# A minibinder against a putative sigma-E factor

One tyrosine stood out at the binding site on this putative bacterial RNA polymerase sigma-E factor. The first of an adjacent pair, it met both interface helices of the starting minibinder, a chain of 71 residues.

Target: MDEIKLIDRIKHGDRRALDTLIKAYYQNIFAYFYYHTQNREISMDLTQEVFVKMVASIETYENRGKFRSWLFTIAANHLRNHWKYESRHEEYEFEEESENDITSSLENVTDSAELLNALSRIPTDQRDCIVLKYYYGFTSREIAEMLKVKEPTVKARIRYGLNKLSILLKGEETDGEEQ

Starting design: SEKELLKALKKIFKEAIKKAVKIEEEEDDDDDDDGDEEVKRLVRMFLQYIPFYMMTGTPSVMEFLSYLLNV

Modelled complex:
């Protein structure tokens, strides 16, 4: 019910309050990672790691009604560390998972798979800002504080990402549907 | 047919995304009222397809629309 009261109880060692808070946010954090990984197992691992980090850091959180953005700051930092690790090891290995999807690019691929793939083709920094703003409802200013970038950078990432997304949805075809 | 419905839905989402680009270019986010709310809702509906597909395992557009309209 009252998140400020829950956090106060957690800081006094109340483990049921901690379980309640984690349960309240678990699926929101899981969906956040799923937007980027489209992989349930990876998203579960990343989510669990975020809550471990949250528990380790909650004593330093100032309980003034900004827990949601504080938690998502941890998640966004964790996402970036995950991508940094992946690009250091194998940047182009993403294509192996798409090879499993490529067998579906033939006949059984519906146009709905195009909707899923469009978002995955947006650079991670741009996709993150779009999801944080349009799905989670954070303002560009809040996102800038979370990501430690300037607000115009957030707005530019959103503009570039949305523009690319609109192009990917219309795509390669000239259906002649302009008129 | 479901293909025609998906094509129409893609057009609606694409149009909403294009409007969202123009809104972000205006740099004046204090004016995000009436029209902005519908655009935000449509873009959010597009984004919701990903977690819907994750939870259901189905790419069916009719089931997605039923999910969004189910009240």
């Amino acid at each position: 019910m009252d998140e400020i009261k829950l956090i106060d109880r957690i800081k006094h060692g109340d483990r049921r309050a901690l379980d309640t808070l984690i349960k309240a946010y678990y699926q929101n954090i899981f969906a956040y990672f799923y937007y980027h990984t489209q992989n349930r197992e990876i998203s579960m691992d990343l989510t669990q790691e975020v809550f471990v980090k949250m528990v380790a850091s909650i004593e330093t959180y100032e309980n003034r009604g900004k827990f949601r953005s504080w938690l998502f700051t941890i998640a966004a930092n964790h996402l970036r560390n995950h991508w940094k690790y992946e690009s250091r090891h194998e940047e182009y290995e993403f294509e192996e998972e798409s090879e499993n999807d490529i067998t579906s690019s033939l006949e059984n691929v519906t146009d709905s798979a195009e909707l899923l793939n469009a978002l995955s083709r947006i650079p991670t920094d741009q996709r993150d800002c779009i999801v944080l703003k349009y799905y989670y409802g954070f303002t560009s200013r809040e996102i800038a504080e979370m990501l430690k970038v300037k607000e115009p950078t957030v707005k530019a990432r959103i503009r570039y990402g949305l523009n690319k997304l609109s192009i990917l949805l219309k795509g390669e075809e000239t259906d002649g549907e302009e008129q | 047919s479901e293909k025609e419905l998906l094509k129409a839905l893609k057009k609606i989402f694409k149009e909403a995304i294009k409007k969202a680009v123009k809104i972000e270019e205006e740099e004046d986010d204090d004016d995000d009222d009436d029209g902005d709310e519908e655009v935000k809702r449509l873009v959010r509906m597009f984004l919701q397809y990903i977690p819907f597909y994750m939870m259901t395992g189905t790419p069916s557009v009719m089931e997605f629309l039923s999910y969004l309209l189910n009240v």

Every structure and every effect on binding described here came from computation, not from experiment. Each variant was made from the working design, the best one up to that point, and compared with it.

That tyrosine was the target's Y134. Binder helix 1 ran from around target D111 past L162 to R159, while helix 2 crossed Y134, Y135, Y35 and the leucines L115, L116 and L119.

## Side chains along the two helices

The first variant carried Y49E in binder helix 2. The tyrosine had hydrogen-bonded to target S112 and rested against L115 and L116. In the presence of Y49E, predicted binding appeared greatly diminished. The variant could not be placed reliably on the target, so its contacts were unknown. Exchanging an aromatic ring for a charge beside leucines probably cost both packing and the energy of stripping water from the carboxylate.

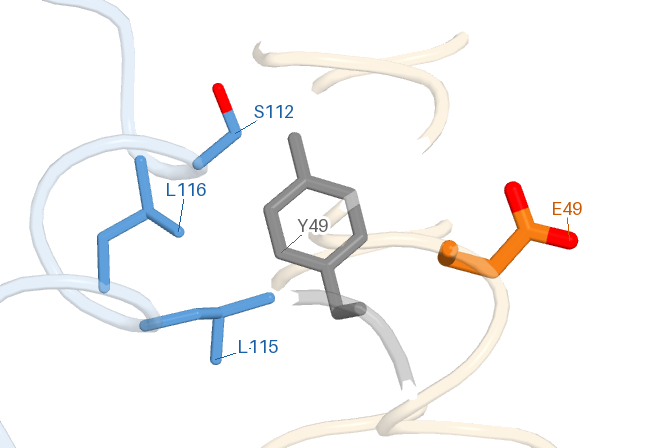
Y49E laid onto the earlier design's pose near S112, L115 and L116, with the old side chain gray, the new one orange and target residues blue. Throughout, dashed lines are the polar contacts of just the one model drawn; the discussion ignores those that don't recur across predictions.

In helix 1, I17 lay against target L162, L165 and S166. Once I17V was made, the modelled interaction was undermined. Valine reached the same residues, but with one carbon fewer it presumably filled the space between them less completely.

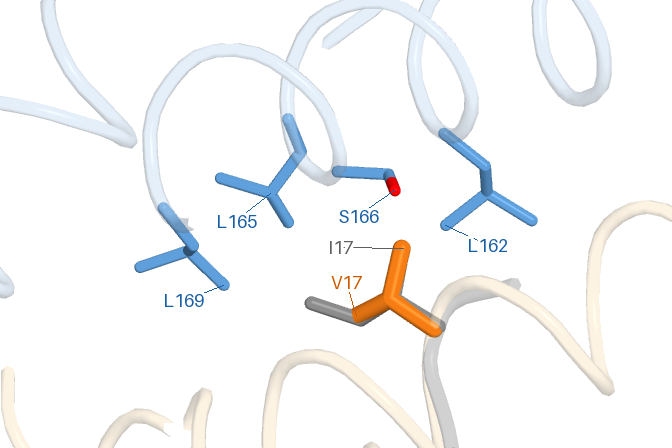
I17V with target L162, L165, S166 and L169.

L47F altered a helix 2 leucine that nestled among target Y35, L119, Y134 and Y135, with a backbone hydrogen bond to Y35. The mutant's predicted binding was sharply diminished, and no trustworthy arrangement of the complex emerged. Phenylalanine is also hydrophobic, so the likely problem was shape: a broad, rigid ring in a pocket that suited leucine.

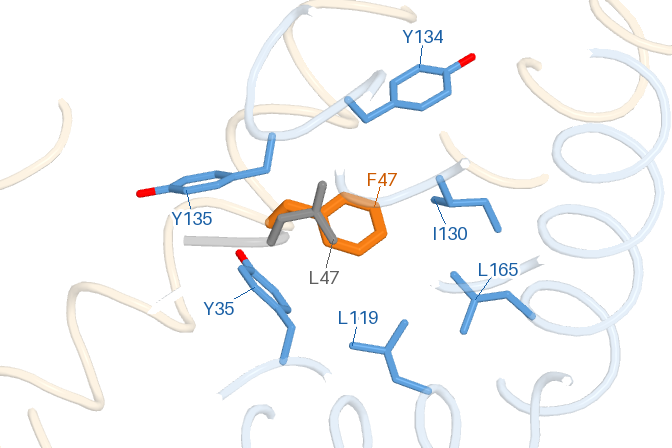
L47F among target Y35, L119, I130, Y134, Y135 and L165.

Near the start of helix 1, L6 touched target D111 and S112. For L6M, the computed verdict on binding was neutral. Methionine kept those neighbors and reached L115, while binder K14 gained a salt bridge to target E173. These additions brought no clear benefit, perhaps because they lay at the exposed edges of the site. Leucine stayed.

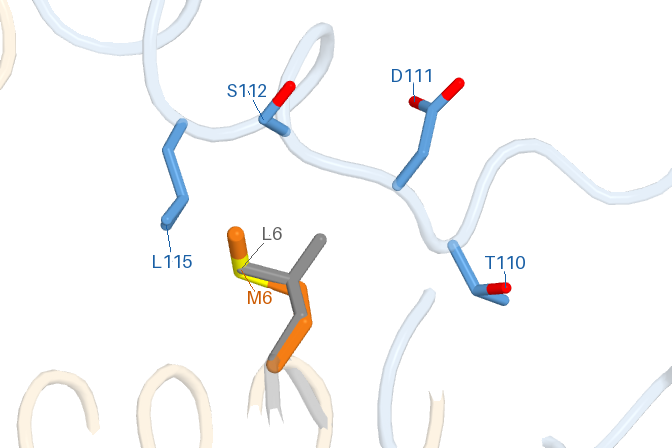
L6M beside target T110, D111, S112 and L115.

## Around the tyrosine pair

Binder R44, changed next by R44L, lay along target Y135 and hydrogen-bonded to its backbone. Computed against the working design, the outcome was negative for binding. Leucine still touched Y135 but had no side-chain donor for the hydrogen bond, which plausibly accounted for the loss.

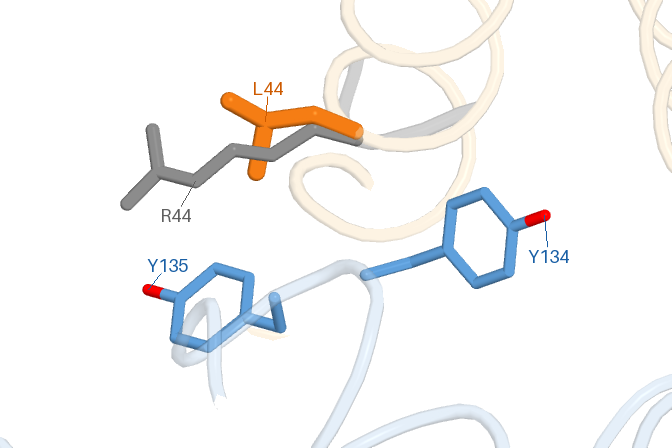
R44L next to target Y134 and Y135.

A20, in helix 1, only grazed target Y134 and L162. In the presence of A20T, binding was predicted to fall steeply. The model gave no dependable position for the binder. Light contact may have concealed a tight space here, with too little room for a branched, polar side chain. Threonine also favors helices less than alanine does.

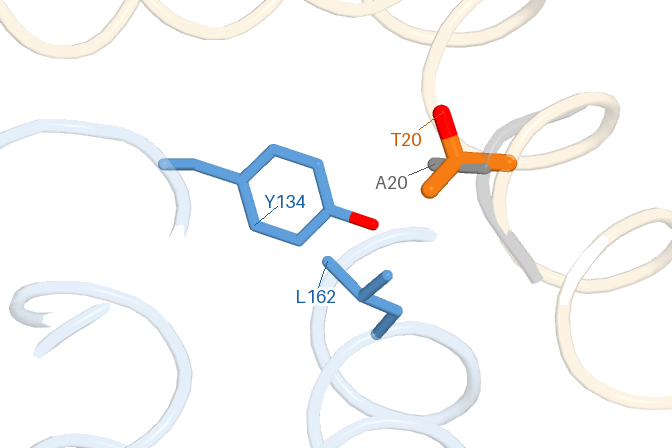
A20T with target Y134 and L162.

K40S shortened a helix 2 lysine that leaned on target Y134. Once it was made, the predicted interaction was weakened. Serine remained in contact with Y134, and binder R44 now touched that residue too. The long hydrocarbon stem of lysine had probably covered the ring better than serine could.

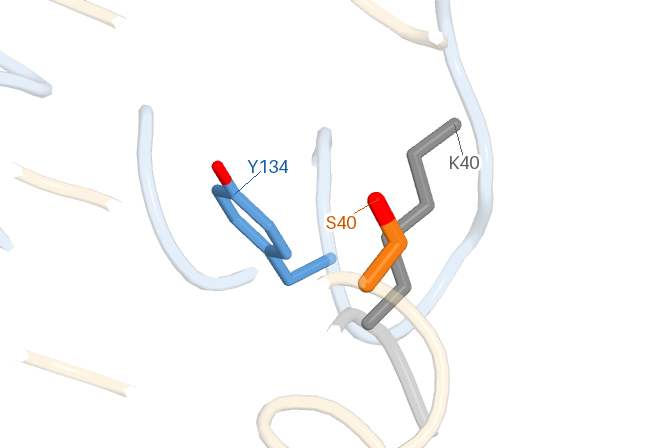
K40S beside target Y134.

## The end of helix 2 and the following loop

Binder T58, in the loop after helix 2, had no lasting contact with the target. The T58S mutant showed enhanced binding in the prediction and became the working design. Serine made no lasting contact either, and binder K14 lost its contact with target K170. The contacts did not explain the gain.

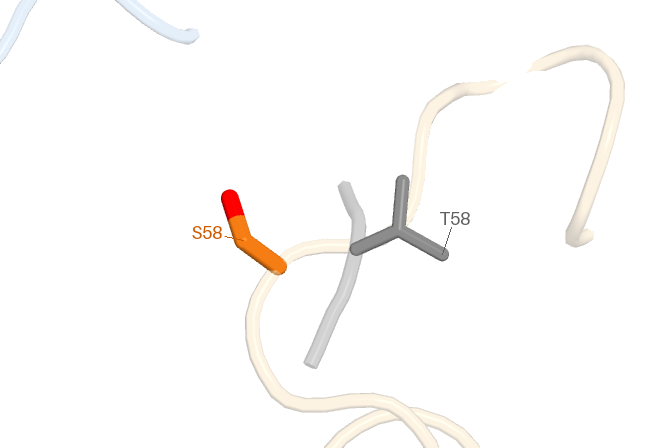
T58S, with no target residue near enough to draw.

P51L replaced a proline within helix 2 that now sat against target Y35 and Y135. The computed verdict was strongly favorable, and the change was carried forward alongside T58S. Leucine touched target A31 and Y35, and the binder shifted its pose. Binder K10 gained a salt bridge to target D111, and F13 reached target L115. Meanwhile, Y49 lost a hydrogen bond to the backbone of target S112, I50 left target Y34, and M54 left target F30.

Leucine offers more hydrophobic surface than proline and restores a backbone amide hydrogen, which may have let the helix settle more evenly. With so much rearranged, the gain could not be tied to a single contact.

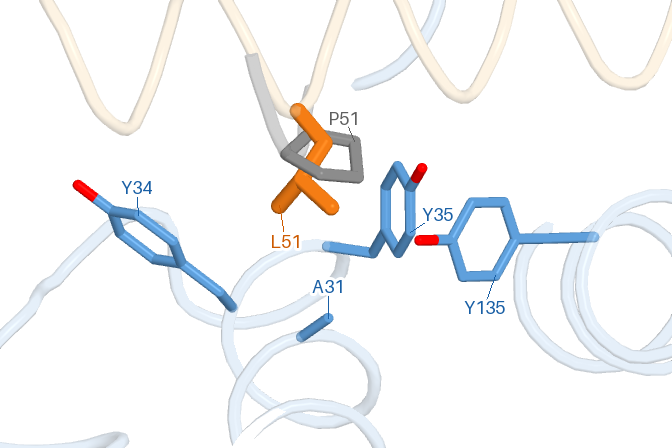
P51L with target A31, Y34, Y35 and Y135.

Y53F removed the hydroxyl from a binder ring that lay against target S112 and L116. Compared with the new working design, the computed outcome was flat for binding. Phenylalanine kept those contacts and added target V109 and A113. The hydroxyl seemed dispensable, but with no advantage to removing it, tyrosine was retained.

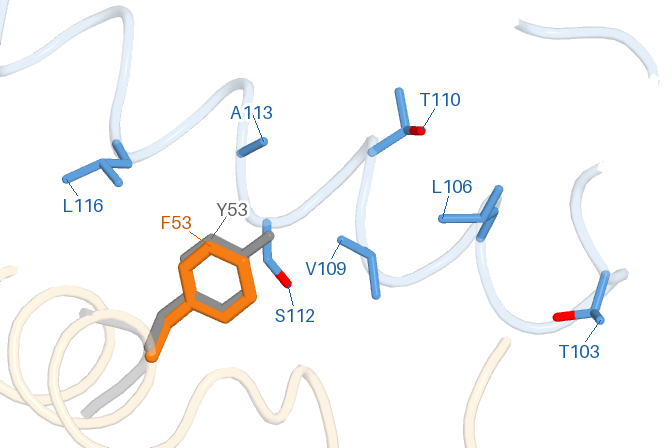
Y53F near target V109, S112, A113 and L116.

Binder M54 stretched across target Y34, Y35, Q38 and L116 and formed a backbone hydrogen bond with Y34. In the presence of M54V, modelled binding appeared diminished. Valine touched only Y34 and L116, and the hydrogen bond was gone. A short side chain that branches close to the backbone probably lacked the reach for this surface.

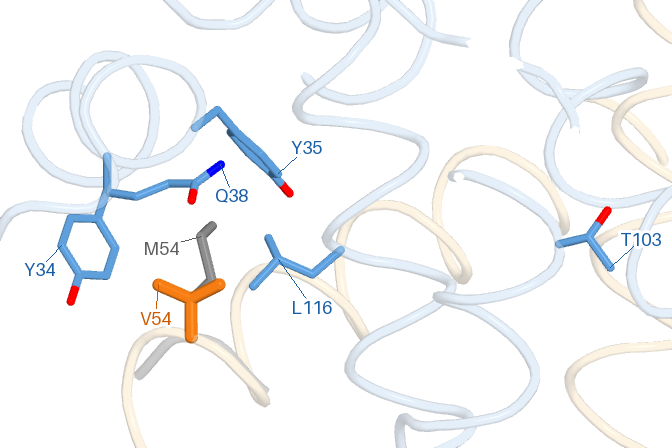
M54V with target Y34, Y35, Q38 and L116.

## The acidic loop and the rim of the site

Binder G35, in the acidic loop between the helices, made no persistent contact with the target. Once G35D was made, the predicted interaction was preserved at about the working design's level. Aspartate also found no steady partner and presumably faced solvent. The change was not kept.

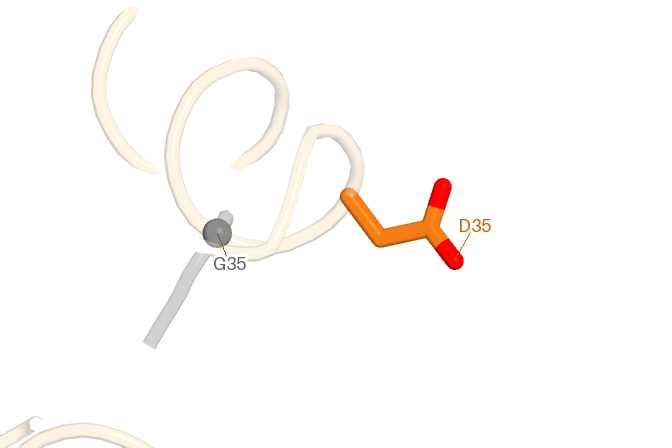
G35D, with the old binder laid onto the new pose and no target residue close enough to draw.

K18E reversed a charge on helix 1 where the lysine just brushed target S166 and K170. The mutant's computed binding was essentially unchanged. Glutamate brushed the same residues and formed no salt bridge with K170, suggesting that a nearby opposite charge was not enough at such an exposed spot. Lysine remained.

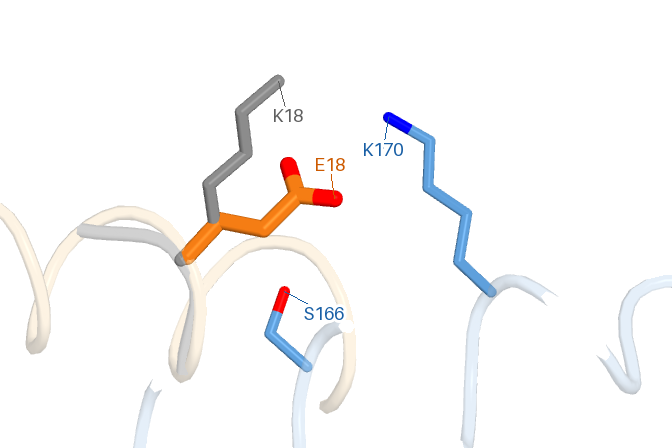
K18E near target S166 and K170.

R41E reversed a charge on helix 2, at an arginine with no regular partner on the target. Here the predicted verdict was neutral, and the change was set aside. Glutamate likewise stayed clear of the target, which probably explained the tolerance. Elsewhere, binder K10 lost contact with target L115 at no evident cost.

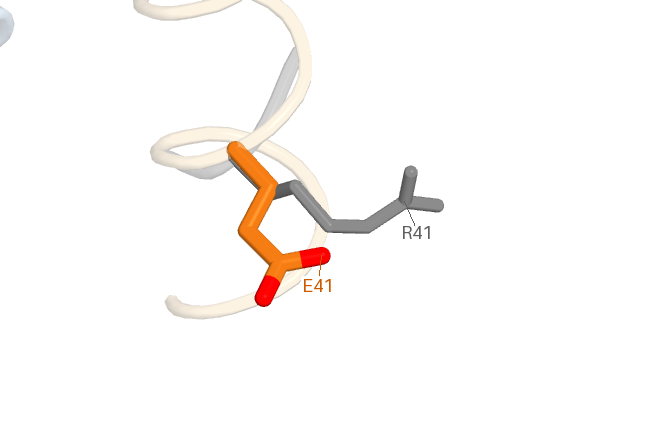
R41E, with no target residue within drawing range.

M54L returned to the binder methionine that spanned target Y34, Y35, Q38 and L116. Set against the working design, the computed binding was level. Leucine gave up Y35 but kept the other contacts, including the backbone hydrogen bond to Y34. Binder Y49 lost its hydrogen bond to target S112, and I50 parted from target L119.

Since valine and leucine both lost Y35, the difference between them more likely lay in leucine's reach to Q38, the retained hydrogen bond or its better fit to a helix. Methionine stayed in place.

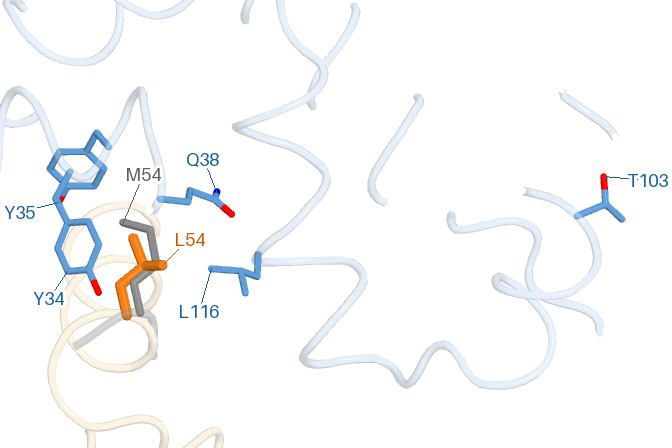
M54L with target Y34, Y35, Q38 and L116.

Binder Q48 rested on target Y135. In the presence of Q48M, predicted binding appeared unaffected, so glutamine was kept. Methionine touched the same tyrosine, suggesting that a side chain of similar length served equally well with or without a polar tip.

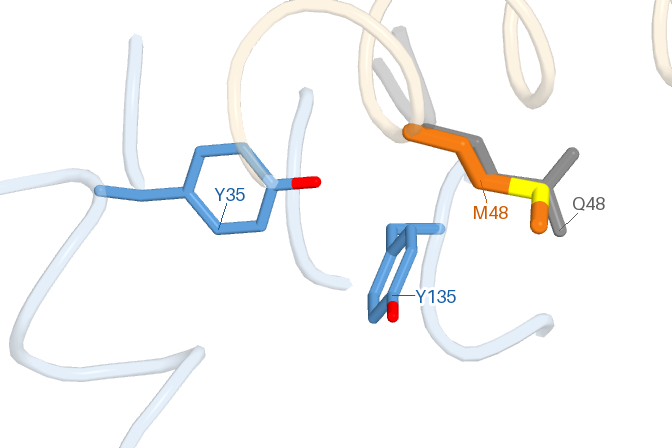
Q48M beside target Y35 and Y135.

In the acidic loop, binder D28 held target K155 through a salt bridge and a backbone hydrogen bond. Once D28Y was made, the modelled interaction was about as strong as before. Tyrosine had no stable contact with the target, and binder Y49 no longer packed against target S112. The link to K155 apparently contributed little, as is common for exposed ion pairs on flexible loops. The change was not adopted.

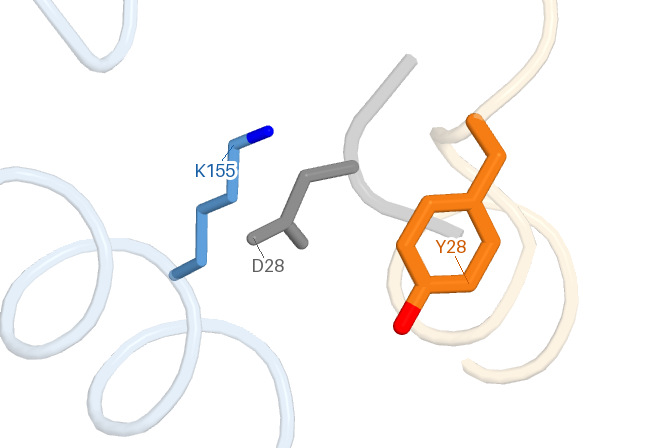
D28Y near target K155.

## What the target wants from a binder

The best design combined T58S and P51L. Its interface was predicted with confidence, and its computed binding was far better than that of the starting design.

Final design: SEKELLKALKKIFKEAIKKAVKIEEEEDDDDDDDGDEEVKRLVRMFLQYILFYMMTGSPSVMEFLSYLLNV

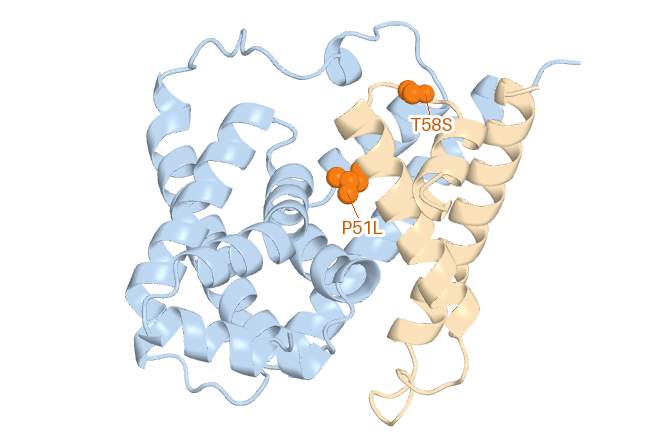
The whole final complex, with the target pale blue, the binder pale orange and side chains that differ from the start as orange spheres.

The predictions favored well-fitted hydrophobic side chains along binder helix 2: leucine at 47 among target Y35, L119, Y134 and Y135, tyrosine at 49 by target S112 and L115, and leucine in place of proline at 51 against target A31 and Y35. Position 53 accepted either tyrosine or phenylalanine, and 54 did best with the reach of methionine or leucine. On helix 1, isoleucine at 17 and a small alanine at 20 suited the surface around target L162.

Over the target's tyrosine pair, the models preferred long basic side chains, lysine at binder position 40 and arginine at 44. Binder E24 bonded to target K133 and Y134 in both the starting and final designs, but was never varied. Serine was favored over threonine at 58 for unclear reasons, while binder positions 6, 18, 28, 35, 41 and 48 tolerated the substitutions tried.

Above all, the predictions argued against a negative charge at binder position 49, an aromatic ring at 47 and a branched polar residue at 20. They also disfavored shorter side chains at 17 and 40, valine at 54 and the loss of the hydrogen-bond donor at 44.